# Editing a nanobody against an SRPBCC family protein

The target was an SRPBCC family protein from Bacillaceae.

Target sequence: MATLIVTDEIIIHAPLSKVWDVLIKSKYIREWDDLPDDFPEEVLDVGSEIIWDFPDGSFSKNTVVKAEEGKEMQIALYVSNWEVTPKLGEIIYSFEILMHGDGTRLRLRHGDFSLLSNGEDYQEASAKFSAIAKRKIKQLAENR

Starting nanobody, numbered sequentially along the chain: EVQLVESGGGLVQAGGSLRLSCVASGIDYNLRSMAWYRQPPGNERDWVATIRANKLTFADSVKGRFTVSRDNAKNTLYLQMNSLEPEDTATYYCWDQRIHIWGQGTLVTVSS

In silico complex, binder last:
């Protein structure tokens, strides 16, 4: 009924191109998010899949569904044992970048978690992740 | 050196609630994959839940009753357990997937 969407943003003192690299290159993603140790791709692109298997046979899959260079990356979430399963593409993690003076504005938008039976838990976790990840992305892009 | 310390276990009646804590030192685990496992008496460890960045997954046996959260300022992972059943009796462990370390465990006993 009501939406459960997380938004956040940060100003980064680095060019769009550098911030874009930090968003799509696995060497950087390992610092602001997590990837399986044997993840094979150096650069994420549309169709890239990040899969985590769990001991009970369930899994989660993150699929890059949009990667518009210098503009936006979108990642769709699927978890195999959700009680209520939204259609693919309805739970999205979005990272948008825009020019801001001689630097970059990063905007994060995640959700809509109201489509999940435990959506408030996802909202809280996503807000906490966003607050930390945005700062790490900034540090990496500014070479700090 | 990385250490994980679980706490908050105890005796609780069926239908009750309990919150477990896992405090980490030696790492900033707010961006890491962390999990809760449990070992019922005389059995092997079973996976309970994982929090990976902002992604939550739960074993079928606990979905709808348990939730996971973290407190970034305290470097602490929580397991909130509601509607507890005697079958939830176990030693509960937190686990760091990246370096494969376990805490000492905290015992939860659910009486009928």
């Amino acid at each position: 009924m009501a939406t459960l969407i997380v938004t956040d943003e940060i100003i980064i003192h680095a060019p769009l191109s550098k911030v874009w690299d930090v968003l799509i290159k696995s060497k950087y993603i390992r610092e602001w998010d997590d990837l399986p140790d044997d993840f094979p791709e150096e650069v994420l692109d549309v169709g890239s899949e990040i899969i985590w298997d769990f001991p009970d046979g369930s899994f989660s899959k993150n699929t890059v569904v949009k990667a518009e260079e210098g503009k936006e990356m979108q990642i769709a979430l699927y978890v195999s044992n959700w009680e209520v399963t939204p259609k693919l593409g309805e739970i999205i993690y979005s990272f948008e970048i825009l020019m801001h003076g001689d630097g970059t504005r990063l905007r994060l938008r995640h959700g809509d978690f109201s489509l999940l039976s435990n959506g408030e838990d996802y909202q809280e976790a996503s807000a906490k992740f966003s607050a930390i990840a945005k700062r790490k992305i900034k540090q990496l892009a500014e070479n700090r | 050196e990385v250490q994980l310390v679980e706490s908050g276990g105890g005796l609780v009646q069926a239908g009750g609630s309990l919150r477990l804590s896992c405090v980490a030192s030696g790492i900033d685990y707010n961006l890491r994959s962390m999990a809760w496992y449990r070992q019922p008496p005389g059995n092997e460890r079973d996976w309970v839940a994982t929090i990976r960045a902002n992604k939550l997954t739960f074993a079928d046996s606990v979905k709808g009753r348990f939730t996971v959260s973290r407190d970034n300022a305290k470097n602490t992972l929580y397991l909130q357990m509601n509607s507890l059943e005697p079958e939830d009796t176990a030693t509960y462990y937190c686990w760091d997937q990246r370096i494969h370390i376990w805490g000492q465990g905290t015992l939860v006993t659910v009486s009928s």

Every structure and outcome here is a prediction from a structural model, and none has been checked by experiment.

## S33K

Let's begin in the binder's CDR1, with S33K. The serine had hydrogen bonded to D34, in a target loop, including through the backbone.

After this edit, the binder was predicted to bind more loosely than the parent sequence. The model could not place the mutant with confidence, so we had no reliable contacts to read. Lysine beside aspartate sounds attractive, but it may have been too long for this close approach.

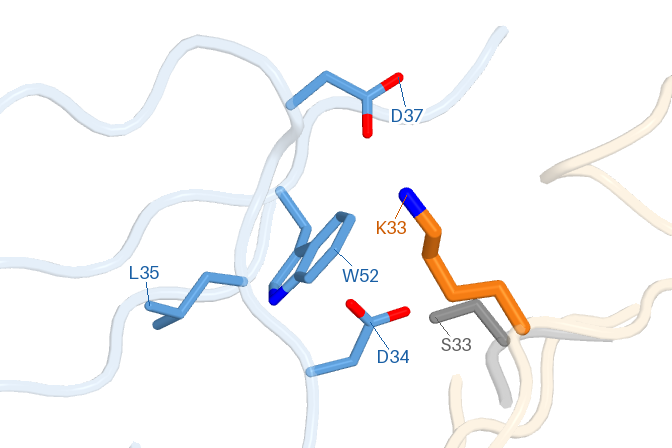
S33K near target D34, L35, D37 and W52, with the old side chain gray, the new one orange and target residues blue. Dashes in these pictures mark polar contacts in a single prediction; only those that persist from model to model count as bonds in the text.

## Y29D and N54F

This mutant paired Y29D in CDR1 with N54F in CDR2. The tyrosine had no consistent contact, while the asparagine lay against target Y93, S126 and F129.

Think of the pair as a predicted upgrade to binding; it became the parent sequence. Binder D29 formed a salt bridge with target K136, and binder F54 kept the asparagine's neighbors and added target A125. Charge pairing could have helped, as could a ring among aromatic neighbors, but we cannot divide the credit.

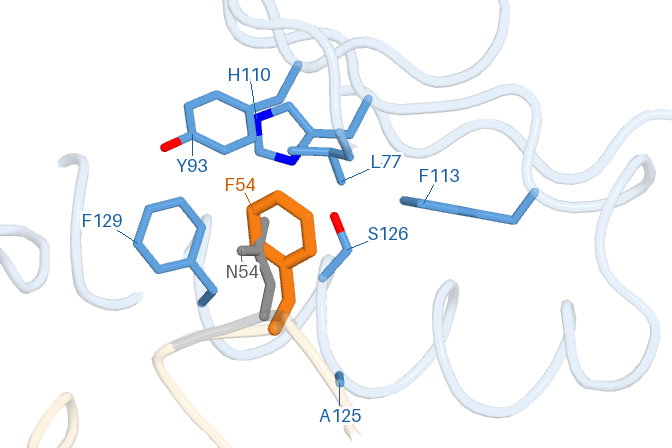
N54F among target L77, Y93, H110, F113, A125, S126 and F129.

## T57L

Further along CDR2 came T57L. The threonine had rested on F54 and V79, both in target strands.

Here's the takeaway: predicted binding held steady, and the parent sequence stayed. Leucine kept those partners and reached target S60, while binder R52 traded a hydrogen bond to that serine for a salt bridge with target D34. Any benefit of a greasier side chain may have been offset by its different size and shape.

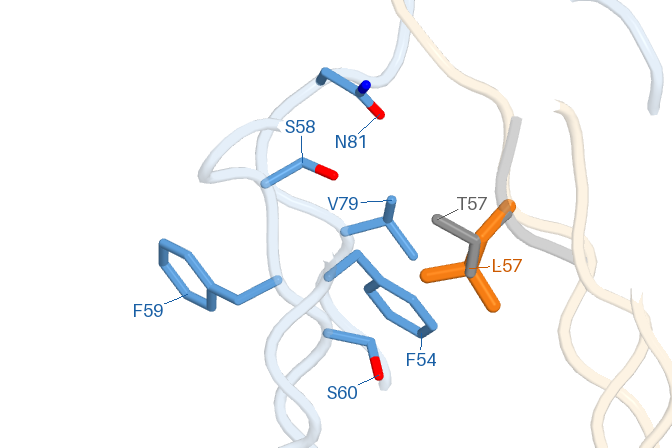
T57L beside target F54, S60 and V79.

## K55I

Now consider K55I, also in CDR2. The lysine had made a salt bridge with target D33 and lain against target N62 and Y93.

This mutant was predicted to bind far more tightly than the parent sequence, and replaced it. Isoleucine settled against target S60 and L77, and binder R32 gained hydrogen bonds to the backbone of target R30 and D33. Why would giving up a salt bridge help? Burying a charge is costly, and this partly hydrophobic site probably did not repay the cost.

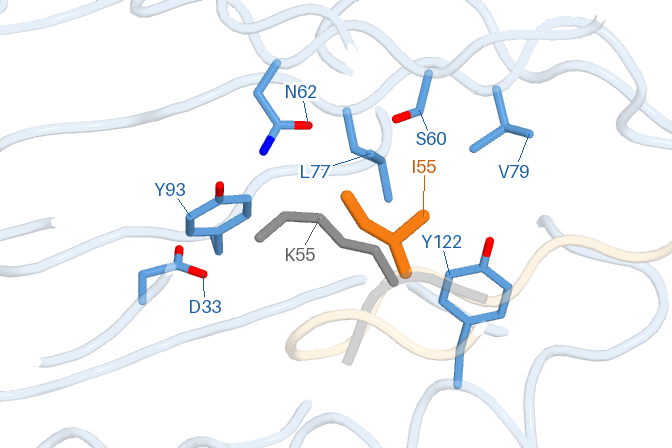
K55I with target D33, S60, N62, L77 and Y93.

## S33D and A53G

Next, S33D came together with A53G in CDR2. The serine had hydrogen bonded to target D34, and the alanine had touched F129 on a target helix.

After both edits, the binder was expected to bind as before, so neither was kept. The new aspartate faced the like charge of target D34, and glycine only grazed target A125 and F129. Both changes looked unfavorable, and the contacts did not explain why they were tolerated.

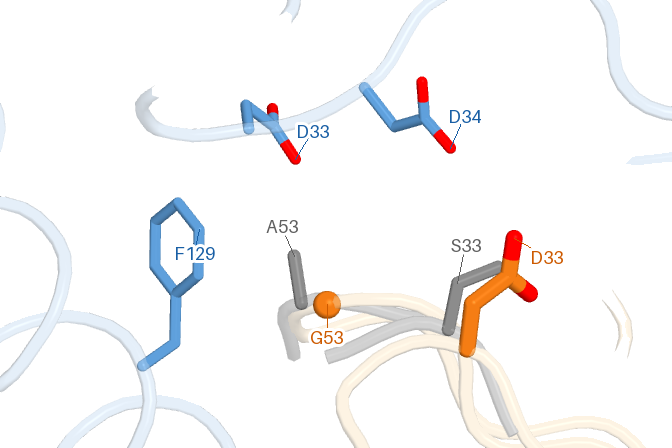
S33D and A53G near target D33, D34 and F129.

## R52W and A59K

Both R52W and A59K fell in CDR2. The arginine had lain against target W52, and the alanine had just brushed target D56.

The combination was a predicted downgrade to binding, and was dropped. The new tryptophan touched target W52 and F54, while the lysine found no lasting partner. Perhaps the rigid ring fitted less well than a flexible arginine, though this mutant alone could not separate the edits.

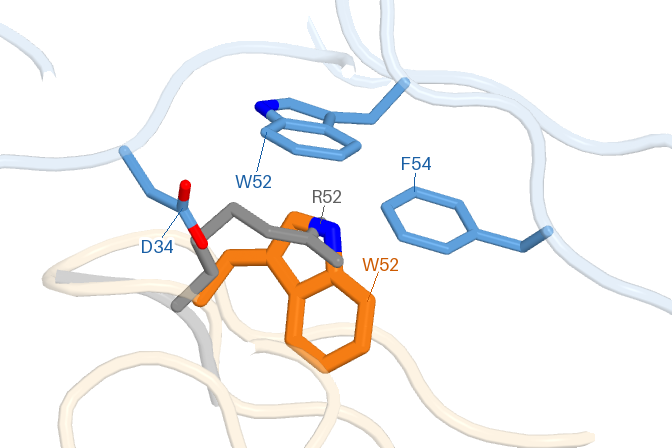
R52W next to target D34, W52 and F54.

## R32T and A53P

This mutant combined R32T in CDR1 with A53P. The arginine had hydrogen bonded to the backbone of target R30, E31 and D33 and leaned on D33, despite the like charge of target K136 nearby. The alanine had touched target F129.

The takeaway was that predicted binding deteriorated sharply, so we kept the parent sequence. Threonine made no persistent contact, and proline pressed against target D33 and F129. Binder F54 lost target F113 and A125, and binder I55 lost target L77. Losing the arginine's reach, distorting CDR2 with proline, or both could have been responsible.

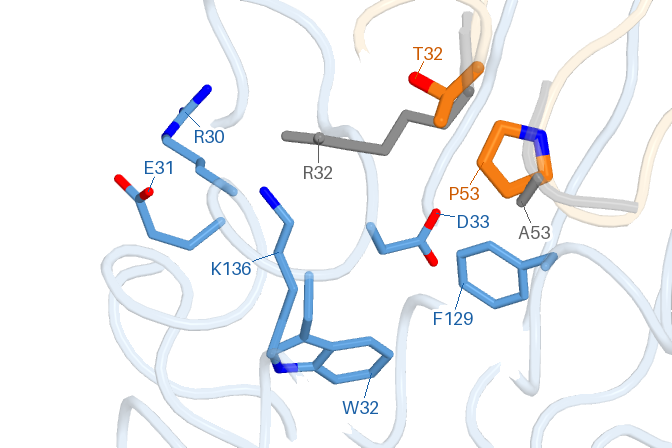
R32T and A53P with target R30, E31, D33, F129 and K136.

## T57V

With T57V we returned to the binder threonine that sat on target F54 and V79.

This mutant was modelled as binding more tightly than the parent sequence, and took its place. Valine touched the same residues, although binder I55 lost contact with target L77. Valine has threonine's shape with a methyl in place of the hydroxyl, so it probably suited this hydrophobic patch without the extra bulk that leucine had brought.

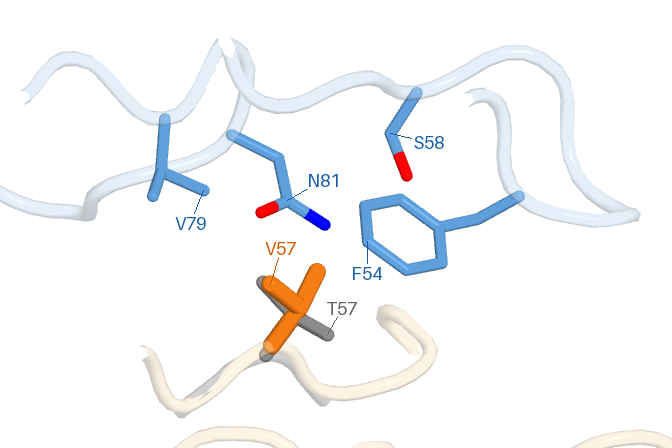
T57V beside target F54, S58, V79 and N81.

## L56V

Next door in CDR2 was L56V. The leucine had rested against D121 and Y122 on a target helix, with a backbone hydrogen bond to Y122.

After L56V, the binder was predicted to bind much as before, and the leucine stayed. Valine preserved all of those interactions. A backbone bond does not need a particular side chain, and the smaller one apparently covered the helix well enough.

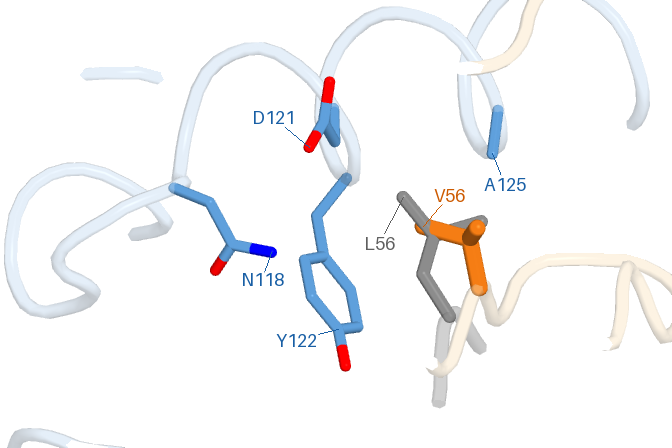
L56V with target N118, D121, Y122 and A125.

## D28S and R32K

Back in CDR1, D28S accompanied R32K. The aspartate had only skimmed target K136, while the arginine had bonded to the backbone of target R30, E31 and D33.

Think of this pair as a downgrade to computed binding; neither edit went forward. Serine had no regular partner, and lysine kept the bonds to target R30 and D33 but lost E31. Either that loss or the removal of a negative charge near target K136 might have mattered.

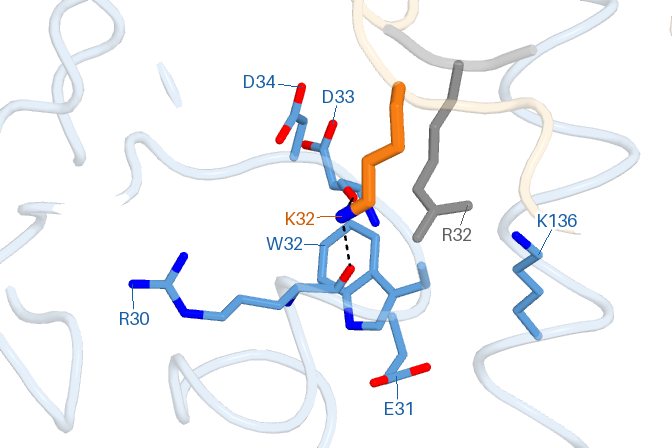
R32K near target R30, E31, D33 and K136.

## R32L

R32L put a hydrophobic residue in place of that same arginine, which had bonded to the target backbone and leaned on target D33.

Here, predicted binding held steady, and the parent sequence was retained. Leucine nestled against target D33 and F129, and binder R98 in CDR3 picked up a bond to the backbone of target R30. So the arginine's hydrogen bonds were replaceable, perhaps because new packing and relief from repulsion by target K136 compensated.

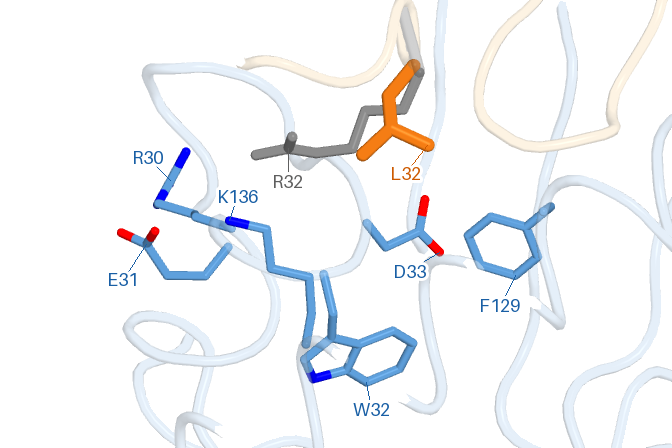
R32L among target R30, E31, D33, F129 and K136.

## A53I

A53I enlarged the CDR2 alanine that had touched target F129.

This mutant was expected to bind less tightly than the parent sequence, and was set aside. Isoleucine reached target D33 and D34 as well as F129, but binder R32 stopped leaning on target D33, and binder F54 lost target F113. The bulk probably crowded the acidic loop and disturbed the neighbors.

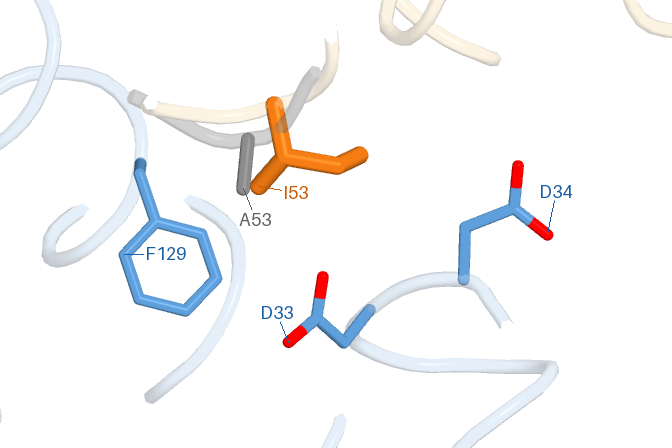
A53I against target D33, D34 and F129.

## R52L

R52L replaced the CDR2 arginine that had lain along target W52.

After this edit, the binder was predicted to bind more loosely, so the arginine remained. Leucine touched target W52 and F54, but binder R32, N72 and R98 each lost an interaction. As with tryptophan, added hydrophobic contact brought no benefit. A long, positive side chain may better suit a spot between the target's tryptophan and its acidic D34.

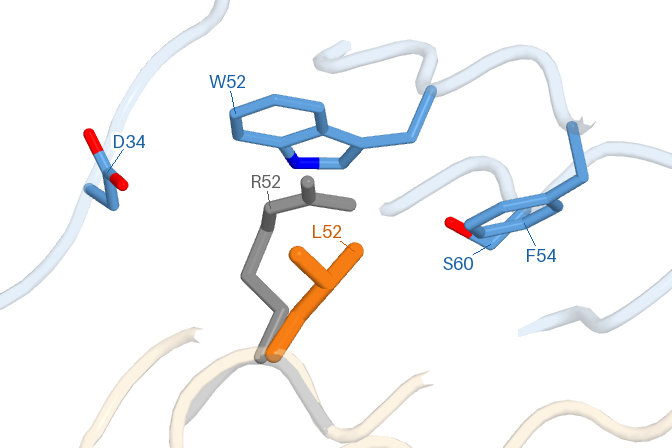
R52L with target D34, W52, F54 and S60.

## R32K

Here R32K was made alone, again removing the arginine that had bonded to the backbone of target R30, E31 and D33.

It was a predicted downgrade to binding, and was not kept. Lysine again missed target E31. It formed a salt bridge with target D34, but binder S33 and R98 lost their hold on that aspartate. Lysine may have offered neither arginine's spread of hydrogen bonds nor leucine's packing, and this edit could account for the earlier setback without D28S.

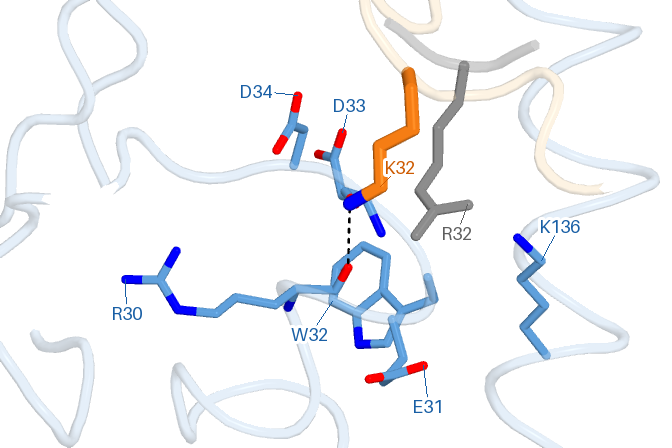
R32K beside target R30, E31, D33 and D34.

## A59K

A59K was also tested by itself, replacing the CDR2 alanine that had brushed target D56.

The takeaway: computed binding held steady, and the parent sequence stood. Lysine likewise only grazed target D56, with no salt bridge, probably because it sat at the edge of the interface. That pointed to R52W as the likelier cause of their joint loss.

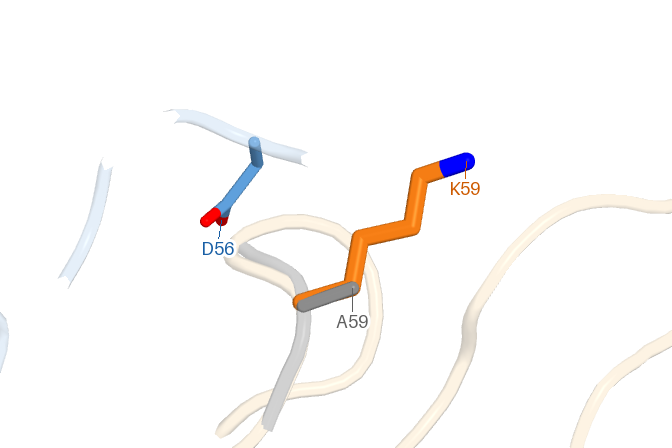
A59K near target D56.

## R52W and F54I

This mutant joined R52W with F54I in CDR2. The arginine had touched target W52, and the phenylalanine had filled a pocket lined by target L77, Y93, H110, F113, A125, S126 and F129.

The mutant was predicted to bind far less tightly than the parent sequence, and was discarded. Tryptophan still touched target W52, and isoleucine kept the pocket contacts except A125. Isoleucine may have filled the space less well than a ring, but R52W was already suspect, so we cannot blame F54I alone.

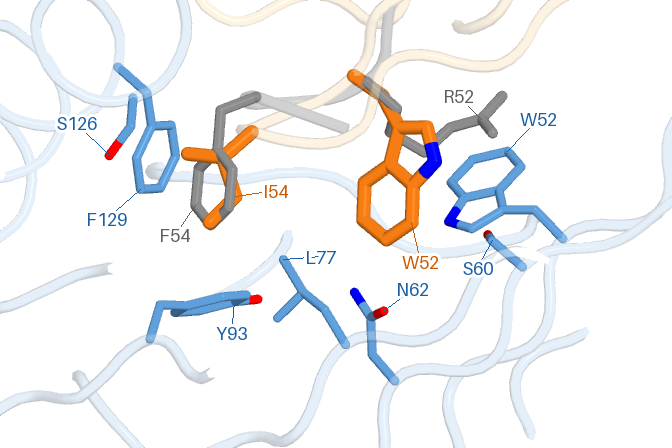
R52W and F54I with target W52, L77, Y93, S126 and F129.

## What this target wants from a binder

The best design carried Y29D, N54F, K55I and T57V. It had a confidently modelled interface and was predicted to bind far more tightly than the starting nanobody.

Final sequence: EVQLVESGGGLVQAGGSLRLSCVASGIDDNLRSMAWYRQPPGNERDWVATIRAFILVFADSVKGRFTVSRDNAKNTLYLQMNSLEPEDTATYYCWDQRIHIWGQGTLVTVSS

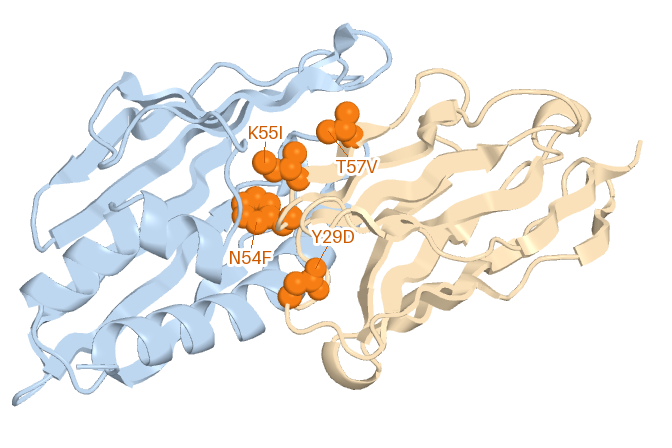
The whole final complex, with the target pale blue, the binder pale orange and side chains that differ from the start as orange spheres.

The predictions favored an interface centered on a hydrophobic CDR2. They favored phenylalanine at binder position 54, in the pocket by target Y93 and F129, although it was never tested alone. At binder 55, they strongly preferred isoleucine to lysine, even though it held no steady contact in the final model. Binder 57 did best with compact valine against target F54 and V79, and binder 56 accepted leucine or valine beside target Y122.

Around this core, the predictions favored arginine at binder 52, a small residue at 53, and arginine or leucine at 32. Aspartate at binder 29 was carried along, but its salt bridge did not persist. The binder's framework also contributed, with W47 against target F54, P55 and D56, and R70 and N72 bonding to target K128.

What should you avoid? The predictions went against lysine at binder 32, 33 or 55, leucine and probably tryptophan at 52, bulky isoleucine at 53, and the pairing of R32T with A53P. Throughout, they favored side chains that fitted their surroundings over ones that simply added a contact or an opposite charge.